# Reading a nanobody interface on a MerR-type protein

The surface this nanobody covers is mostly helical, with adjoining loops. It presents exposed tryptophans, a glycine-rich turn and a scattering of polar and charged side chains. It belongs to an HTH merR-type domain-containing protein from Bacillota.

Target sequence: MRPIDIARKLNISTSSLRHYEEWGMIPKVERSASGYRIYTDEHVAYFECIRAMADGFGIWLIAEVLRKVMAKDADSAFWLVNEAQSSLHNEKLISEKTMQSIKEARAPLLNSNDKRDYLTINEISKETGIPISTIRHWEKVRLITMPRNEENRYRLFNKNHIRQILVIHALKTSLYSYTYSLDGIKEIIQELDYNDTEKLSKIANDFQKHLDQINRHQIRGVYQLYSLCKNLGLV

Starting nanobody (VHH, 117 residues): EVQLVESGGGLVQPGGSLRLSCAASGGTSRFNTMGWFRQAPGKEREFVAAIDMNKGKTAYADSVKGRFTISADNSKNTAYLQMNSLKPEDTAVYYCAKESSGKFRDWGQGTLVTVSS

Predicted structure:
Amino acid sequence: MRPIDIARKLNISTSSLRHYEEWGMIPKVERSASGYRIYTDEHVAYFECIRAMADGFGIWLIAEVLRKVMAKDADSAFWLVNEAQSSLHNEKLISEKTMQSIKEARAPLLNSNDKRDYLTINEISKETGIPISTIRHWEKVRLITMPRNEENRYRLFNKNHIRQILVIHALKTSLYSYTYSLDGIKEIIQELDYNDTEKLSKIANDFQKHLDQINRHQIRGVYQLYSLCKNLGLV
Amino acid sequence: EVQLVESGGGLVQPGGSLRLSCAASGGTSRFNTMGWFRQAPGKEREFVAAIDMNKGKTAYADSVKGRFTISADNSKNTAYLQMNSLKPEDTAVYYCAKESSGKFRDWGQGTLVTVSS
């Protein structure tokens, strides 16, 4: 099959096929006497697997997975994919916390019945599942602001900050980020009315729908990876 | 929509150096790869380098290995291409691109690099 025919079948450019080769994602490619690449049916099977996985997995992970397959180590390839699916599941858990926070007047916290309870950055990170470094960065770039205790200078996080952090995460990790520039996303976040439960619910629902779509793409990708490994006699 | 802005192109003598920058606005996603491509007059656009903005993994075309270095500042959502030991055959319009679903879909306007005495 000619490179242009493969590229058309997979809805990508011929430069993408060369890119996958240069990243070590396919078996060695022979050259003709005139120096043109000769792609075999096995190469096409790898390209098809890459395209099936690309909607659900990052390209660097796919490369690592396919290197394991080329080394005839299907089980290591499967564990790498399993780890990526676990990461997506953690995002699902965060999305559930986001929905729950919006449905309730307050975030689910230790002692959540205390209206004036302030939380440390560690407690917020544990409750939201969002790393401390990410939360610090968002404060630094003014995506969130919080007062400090004047006596001990600790940050005063409250239940509304939990909701803000979860909603910021949903906006930054959904398809919403493909629509807007980084500065545009910052402006949307800074102007967001955190009392507008209906709008917040839409953001959280869009996040959950996005995760469901990624999960479906990951399942299809795993199916194609298994198919490739079966065709190669590895399983 | 993702906007990509290249800068740093210009005229340089053979053996010289240039540093290109590509600032991305938008497109912060789970899979955050940026790349550099180039197109000389009358030739197809070719891959130069790519970087995983989150983890720092890199890939290079064979023609530039050892001479070009791609790097990233994830806090600025910016990728850099340090081009050393430039040759006349490096003369091209250099495009920044952002990868999505295994394809480079979003492209900058390009910046001209001319290597000539």
């Amino acid at each position: 099959m000619r490179p242009i025919d493969i590229a058309r079948k997979l809805n990508i450019s011929t430069s993408s096929l060369r890119h996958y080769e240069e990243w070590g994602m396919i078996p060695k490619v022979e050259r003709s006497a005139s120096g043109y690449r000769i792609y075999t049916d096995e190469h096409v099977a790898y390209f098809e697997c890459i395209r099936a996985m690309a909607d659900g997995f990052g390209i660097w992970l796919i490369a690592e997975v396919l290197r394991k397959v080329m080394a005839k180590d299907a089980d290591s390839a499967f564990w790498l994919v399993n780890e990526a699916q676990s990461s997506l599941h953690n995002e699902k858990l965060i999305s559930e916390k986001t929905m729950q926070s919006i449905k309730e007047a307050r975030a689910p916290l230790l002692n959540s019945n205390d209206k004036r309870d302030y939380l440390t950055i560690n407690e917020i990170s544990k409750e939201t599942g969002i790393p401390i470094s990410t939360i610090r960065h968002w404060e630094k770039v003014r995506l969130i602001t919080m007062p400090r205790n004047e006596e001990n200078r600790y940050r005063l996080f409250n239940k509304n900050h939990i909701r803000q952090i979860l909603v910021i995460h949903a906006l930054k990790t959904s398809l919403y980020s493909y629509t807007y520039s980084l500065d545009g996303i910052k402006e949307i976040i800074q102007e967001l009315d955190y009392n507008d439960t209906e709008k917040l619910s839409k953001i959280a629902n869009d996040f959950q729908k996005h995760l469901d779509q990624i999960n479906r793409h990951q399942i299809r990708g795993v199916y194609q990876l298994y198919s490739l490994c079966k065709n190669l006699g590895l399983v | 929509e993702v906007q990509l802005v290249e800068s740093g192109g210009g005229l340089v003598q053979p053996g010289g150096s240039l540093r290109l920058s590509c600032a991305a606005s938008g497109g912060t996603s789970r899979f955050n790869t940026m790349g550099w491509f180039r197109q000389a007059p009358g030739k197809e656009r070719e891959f130069v380098a790519a970087i995983d903005m989150n983890k720092g993994k890199t890939a290079y075309a064979d023609s530039v290995k050892g001479r070009f270095t791609i790097s990233a500042d994830n806090s600025k959502n910016t990728a850099y291409l340090q081009m050393n030991s430039l040759k006349p055959e490096d003369t091209a319009v250099y495009y920044c691109a952002k990868e999505s679903s295994g394809k480079f879909r979003d492209w900058g306007q390009g910046t001209l690099v001319t290597v000539s005495s």

All structures and binding outcomes here are computed predictions, not measurements. Each variant is built on the baseline, the best design so far, and compared with it. Substitutions are always in the binder.

## D52→Y

Binder D52, in CDR2, only grazes target W60. Is binding diminished in the D52→Y variant?

Yes, it is predicted to be diminished, and the starting design remains the baseline. The variant has no reliable modelled pose, so contacts cannot explain the loss.

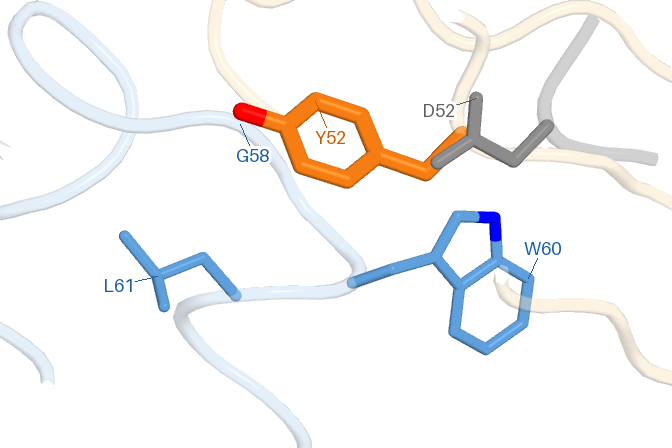
D52→Y near target G58, W60 and L61, with the old side chain gray, the new one orange and target residues blue. The close-ups each come from a single predicted structure, whose polar contacts are dashed; the text goes by what most predictions agree on, which may be fewer bonds.

## F104→Y

Binder F104, in CDR3, rests against target H19. Would F104→Y make a stronger or weaker binder?

Weaker, by prediction, so F104 stays. No dependable pose emerges, but the only addition is a hydroxyl, which may be costly to bury here.

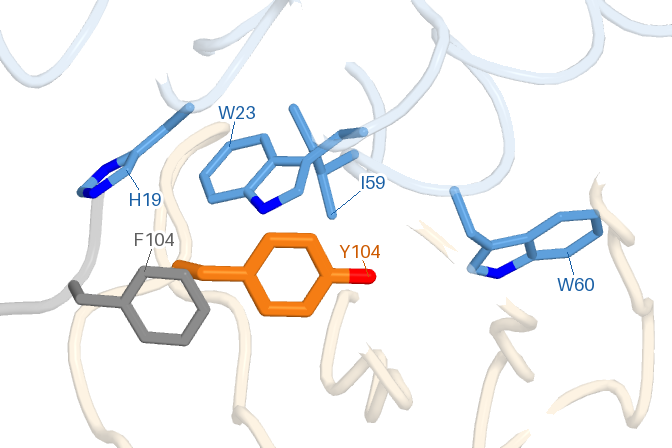
F104→Y with target H19, W23, I59 and W60.

## F31→T and F104→Q

Binder F31, in CDR1, lies across target G56, F57 and G58, while binder F104 meets target H19. How do F31→T and F104→Q together affect complex formation?

It is predicted to be disfavoured, and both are dropped. The new contacts are uncertain. Replacing two rings with polar groups plausibly removes packing, though neither substitution can be blamed alone.

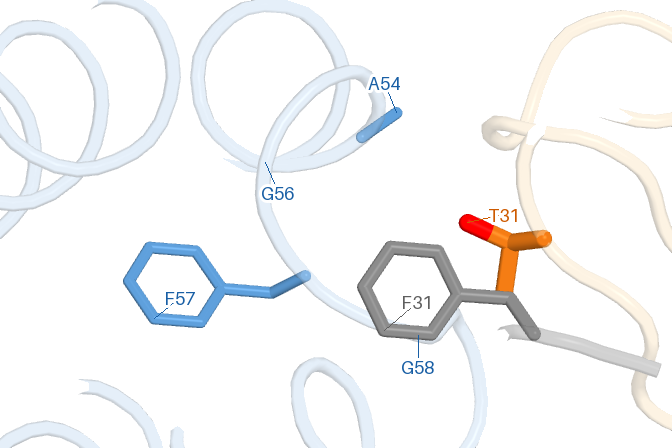
F31→T beside target A54, G56, F57 and G58.

## T33→V

Binder T33, in CDR1, hydrogen-bonds to target W60. What happens to binding in the T33→V variant?

It is predicted to go down, leaving the baseline unchanged. Valine resembles threonine in shape but lacks its hydroxyl, so the lost hydrogen bond may matter in this design. There is no trustworthy pose to confirm that.

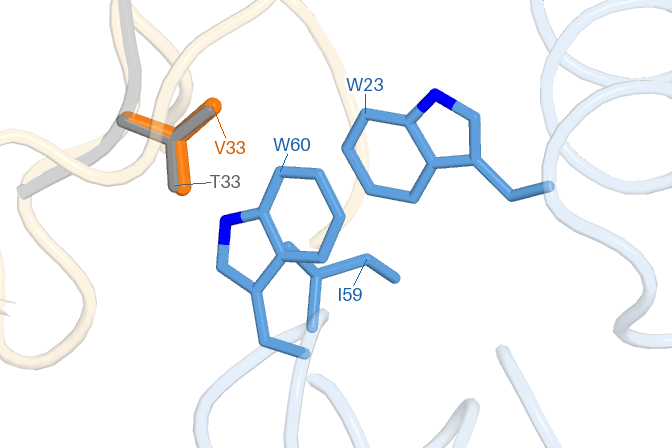
T33→V laid onto the baseline pose, with target W23, I59 and W60.

## G102→W and K103→W

In CDR3, the backbone of binder G102 hydrogen-bonds to target Y20. Binder K103 bonds to the backbone of target N11 and lies against target I12 and the similarly charged R51. Would G102→W with K103→W hurt how the binder sticks?

Yes, the pair is predicted to hurt and is discarded. The binder cannot be placed with confidence. Two bulky rings may crowd the site, or the loop may need glycine's flexibility.

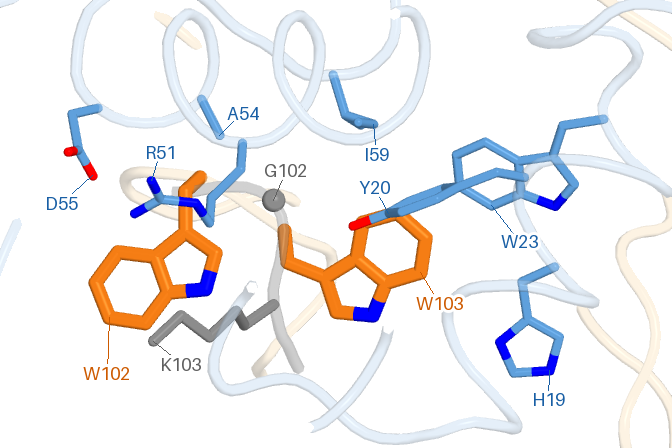
G102→W and K103→W among target H19, Y20, W23, R51, D55 and I59.

## F31→G and D52→I

Binder F31 covers the target's G56–G58 turn, and binder D52 brushes target W60. Does the variant with F31→G and D52→I bind more tightly than the baseline?

No, it is expected to bind less tightly and is set aside. Its pose is unresolved. Stripping the ring from the turn is a plausible cause, but the isoleucine could also contribute.

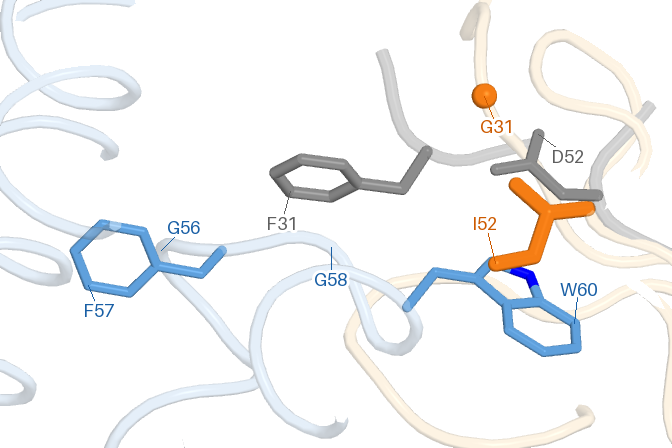
F31→G and D52→I laid onto the baseline pose, with target G56, F57, G58 and W60.

## D52→N

D52→N removes a charge at the edge of target W60 while keeping the side chain's size. Is binding diminished?

Yes, predicted binding falls, so D52 stays. No convincing pose results, and the aspartate's faint contact does not account for this sensitivity.

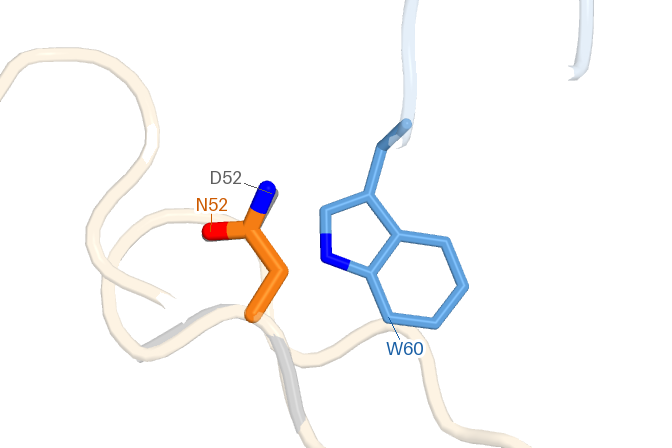
D52→N laid onto the baseline pose beside target W60.

## F31→Y

F31→Y adds a hydroxyl to the ring covering target G56, F57 and G58. Would you call the result a stronger or weaker binder?

Neither: predicted binding is comparable, and the baseline keeps F31. Tyrosine preserves the packing and hydrogen-bonds to the backbone of target G56. Binder R30 gains a hydrogen bond to target S87, binder E99 gains one to the backbone of target I59, and binder E44 meets target R18. However, binder S101, G102 and K103 lose hydrogen bonds, so gains and losses may cancel.

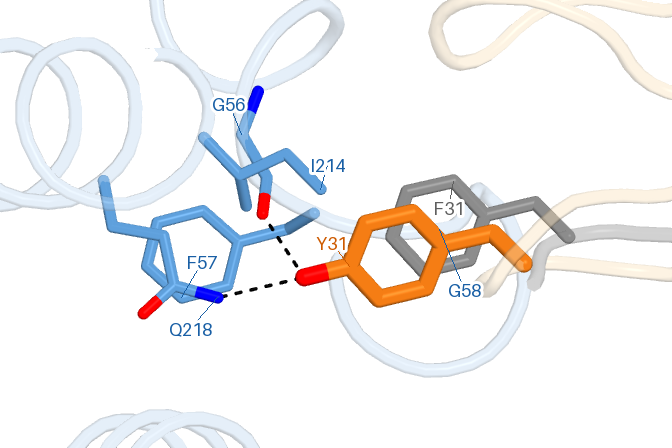
F31→Y with target G56, F57, G58, I214 and Q218.

## T33→V and D52→N

Binder T33 hydrogen-bonds to target W60, which binder D52 hardly reaches. What do T33→V and D52→N together do to complex formation?

It is predicted to be disfavoured, and the baseline stands. No reliable contacts can be read. Each substitution was unfavourable alone, and evidently neither rescues the other.

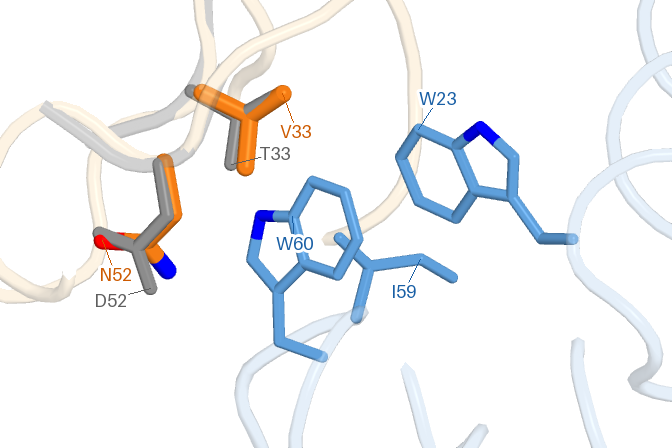
T33→V and D52→N laid onto the baseline pose, with target W23, I59 and W60.

## M53→R

Binder M53, in CDR2, has no persistent contact with the target. What happens to binding with M53→R?

Computed binding goes down, so methionine stays. The pose is uncertain, and the contacts offer no explanation.

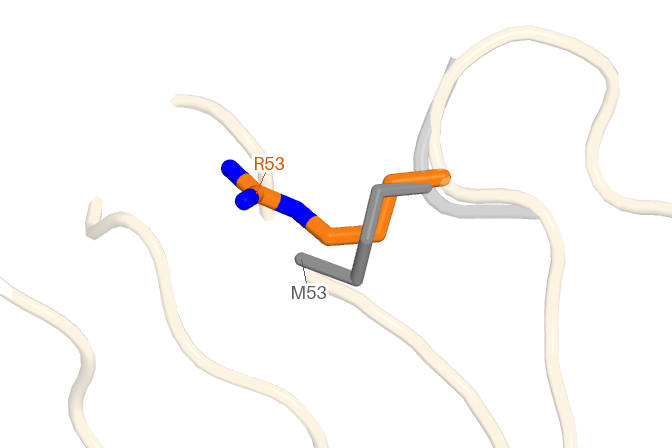
M53→R laid onto the baseline pose, with no target residue close enough to draw.

## T28→V and F31→Q

In CDR1, binder T28 skims target K172, S177 and L182, while binder F31 covers the glycine-rich turn. Would T28→V with F31→Q hurt binding?

Yes, this is predicted to hurt, and neither is kept. The complex has no well-defined arrangement. Every variant so far that lacks a ring at binder position 31 fares worse, suggesting that the ring matters, although each carries a second substitution.

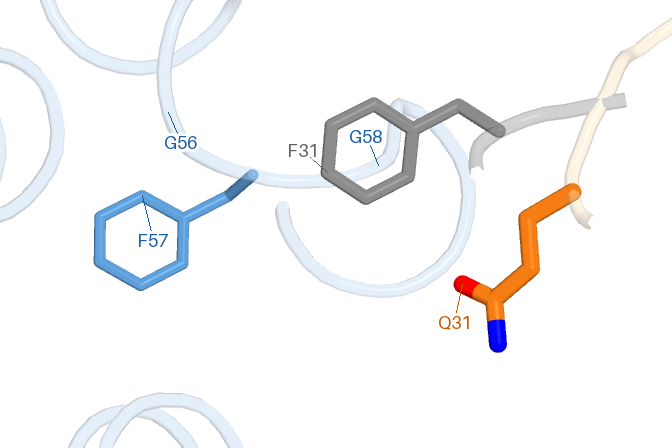
F31→Q laid onto the baseline pose, with target G56, F57 and G58.

## D52→Y and K103→E

Binder D52 grazes target W60, and binder K103 contacts target N11, I12 and the positive R51. Does the variant with D52→Y and K103→E bind more tightly than the baseline?

Yes, it is predicted to bind more tightly, and it becomes the baseline. Binder Y52 now leans on target W60. Binder E103 still touches target I12, and it hydrogen-bonds to target S16 and to both the side chain and backbone of target S13. Binder R105 now sits near target R51, a pairing of like charges.

Since D52→Y alone was unfavourable, K103→E makes the difference between those two variants. Glutamate probably helps by removing lysine's repulsion from target R51 and accepting hydrogen bonds from the serines.

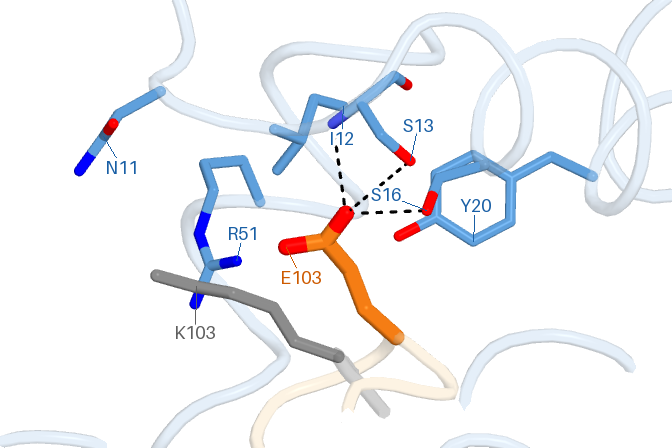
K103→E with target N11, I12, S13, S16, Y20 and R51.

## T33→V alongside Y52 and E103

In this baseline, binder T33 both hydrogen-bonds to target W60 and presses against it. Is binding diminished by T33→V here?

No, predicted binding is enhanced, and V33 joins the baseline. Valine nestles against target I59 and W60. Binder F47 gains contact with target E22, while binder E103 loses a hydrogen bond to target S13.

The same substitution was unfavourable in the starting design. Perhaps, with the neighbouring loops better anchored, nonpolar packing now outweighs the hydroxyl's bond. A substitution's value depends on the sequence around it.

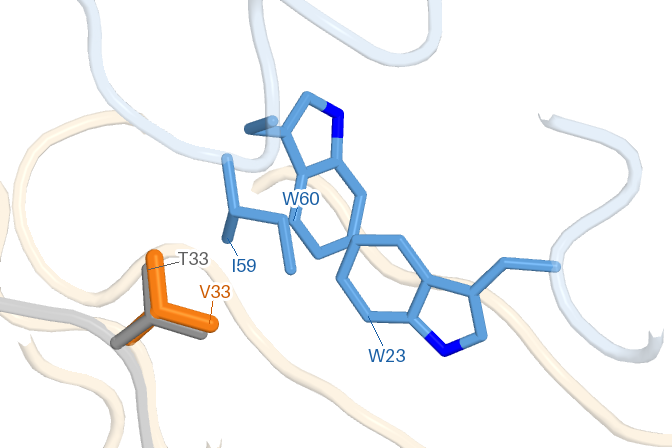
T33→V with target W23, I59 and W60.

## E99→T

Binder E99, in CDR3, lies against target I59. Would E99→T give a stronger or weaker binder?

A far weaker one is predicted, so E99 stays. Threonine makes no lasting target contact, probably because it is too short. Binder F31 gains contact with target G56, but binder E44 and A50 lose target R18 and W23, respectively. Glutamate can also reach the backbone of target I59, as in the F31→Y variant, which may help explain the size of the loss.

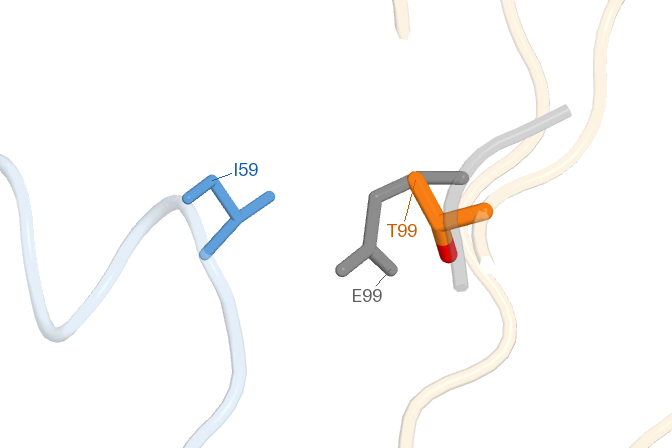
E99→T beside target I59.

## Y52→N

Binder Y52 rests on target W60. What outcome do you predict for complex formation with Y52→N?

It is predicted to be essentially unaffected, and the baseline keeps Y52. Asparagine scarcely reaches target W60. Binder F31 gains target G56, while binder E44, F47 and A50 lose their packing on target R18, E22 and W23, respectively.

The tyrosine ring therefore seems dispensable here. The E44 and A50 losses also accompanied E99→T, so they are unlikely to explain that large drop by themselves.

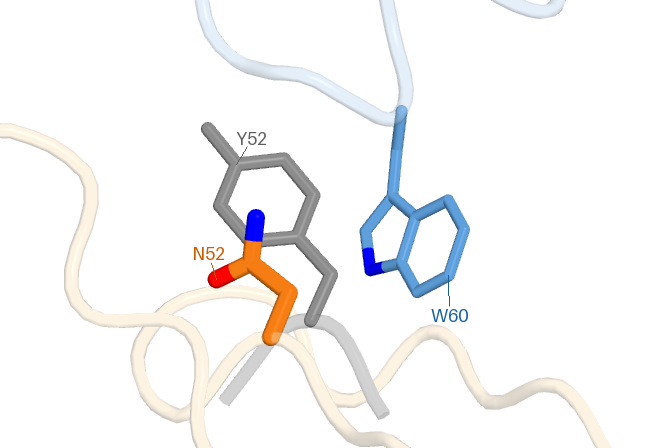
Y52→N beside target W60.

## T58→F and R105→A

Binder T58, in CDR2, lightly brushes target W60, and binder R105, in CDR3, sits near target R51. What happens to binding with T58→F and R105→A?

It is predicted to go up, and both enter the baseline. Binder F58 still only brushes target W60, binder A105 has no stable contact, and binder E103 loses its packing against target S16. Relief of repulsion between the arginines is a plausible reason for the gain, but neither substitution is tested alone.

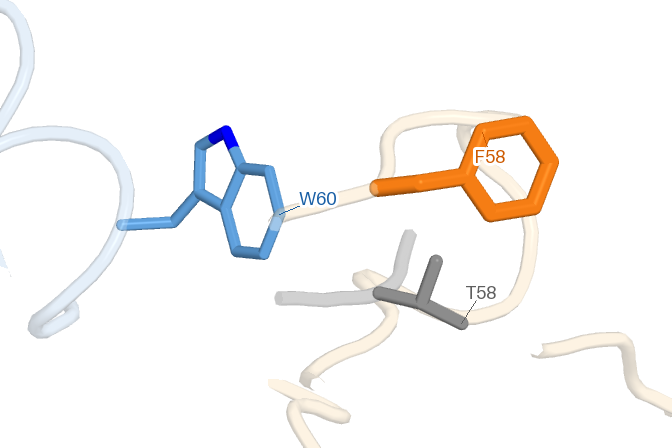
T58→F beside target W60.

## F31→W and V33→Y

Binder F31 contacts target F57 and G58, and binder V33 contacts target I59 and W60. Would F31→W with V33→Y hurt how the binder sticks?

Yes, it is predicted to hurt, so the baseline holds. The larger rings keep those contacts, with W31 adding target G56 and Y33 adding target G58. However, binder A50 shifts from target W23 to W60, and binder Y52 loses its packing on that W60. The added bulk may displace CDR2, though either ring could be responsible.

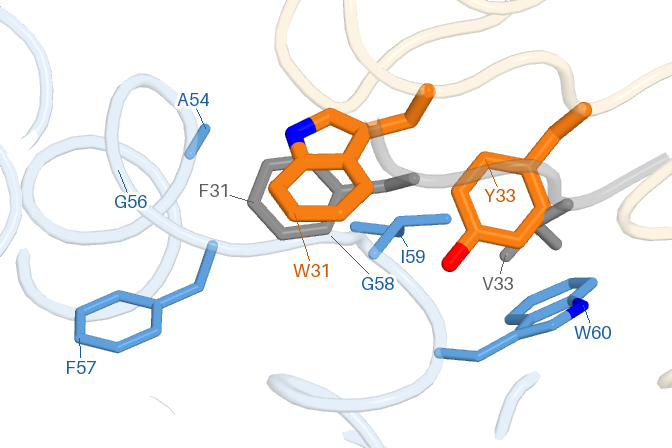
F31→W and V33→Y with target A54, G56, F57, G58, I59 and W60.

## What this target wants from a binder

The best design carries T33→V, D52→Y, T58→F, K103→E and R105→A. It is predicted to bind far better than the start, with moderate confidence in the modelled interface.

Its sequence: EVQLVESGGGLVQPGGSLRLSCAASGGTSRFNVMGWFRQAPGKEREFVAAIYMNKGKFAYADSVKGRFTISADNSKNTAYLQMNSLKPEDTAVYYCAKESSGEFADWGQGTLVTVSS

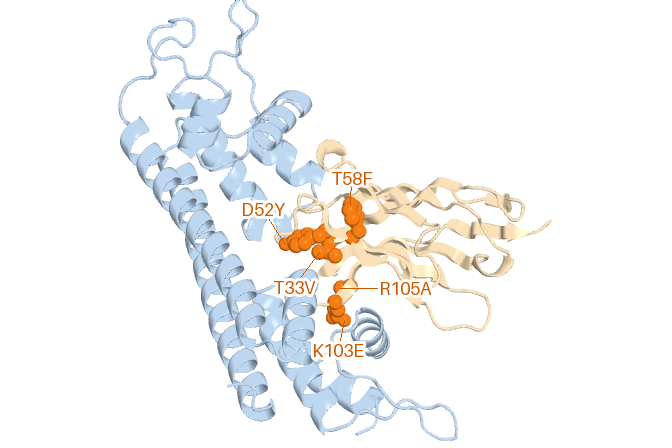
The whole final complex, with the target pale blue, the binder pale orange and side chains that differ from the start as orange spheres.

In CDR3, the predictions favour glutamate at position 99, reaching target I59 and its backbone, and glutamate at 103, beside target I12 and S16. Binder S101 and G102 make backbone hydrogen bonds to target R51 and Y20, and binder F104 covers target W23 and I59.

In CDR1, they favour phenylalanine or tyrosine at 31 over the glycine-rich turn. Once Y52 and E103 are present, they also favour a compact valine at 33 against target I59 and W60, and position 52 then accepts asparagine about as well as tyrosine. The modelled interface also includes untested salt bridges from binder K57 to target E64 and from binder E44 to target R18 and R37, along with framework aromatics on target H19, E22 and W23.

The predictions argue against threonine at binder position 99 and, at least in the starting design, tyrosine at 104 or arginine at 53. They also discourage paired bulky replacements at 102 and 103 or at 31 and 33, and they suggest keeping positive side chains away from target R51.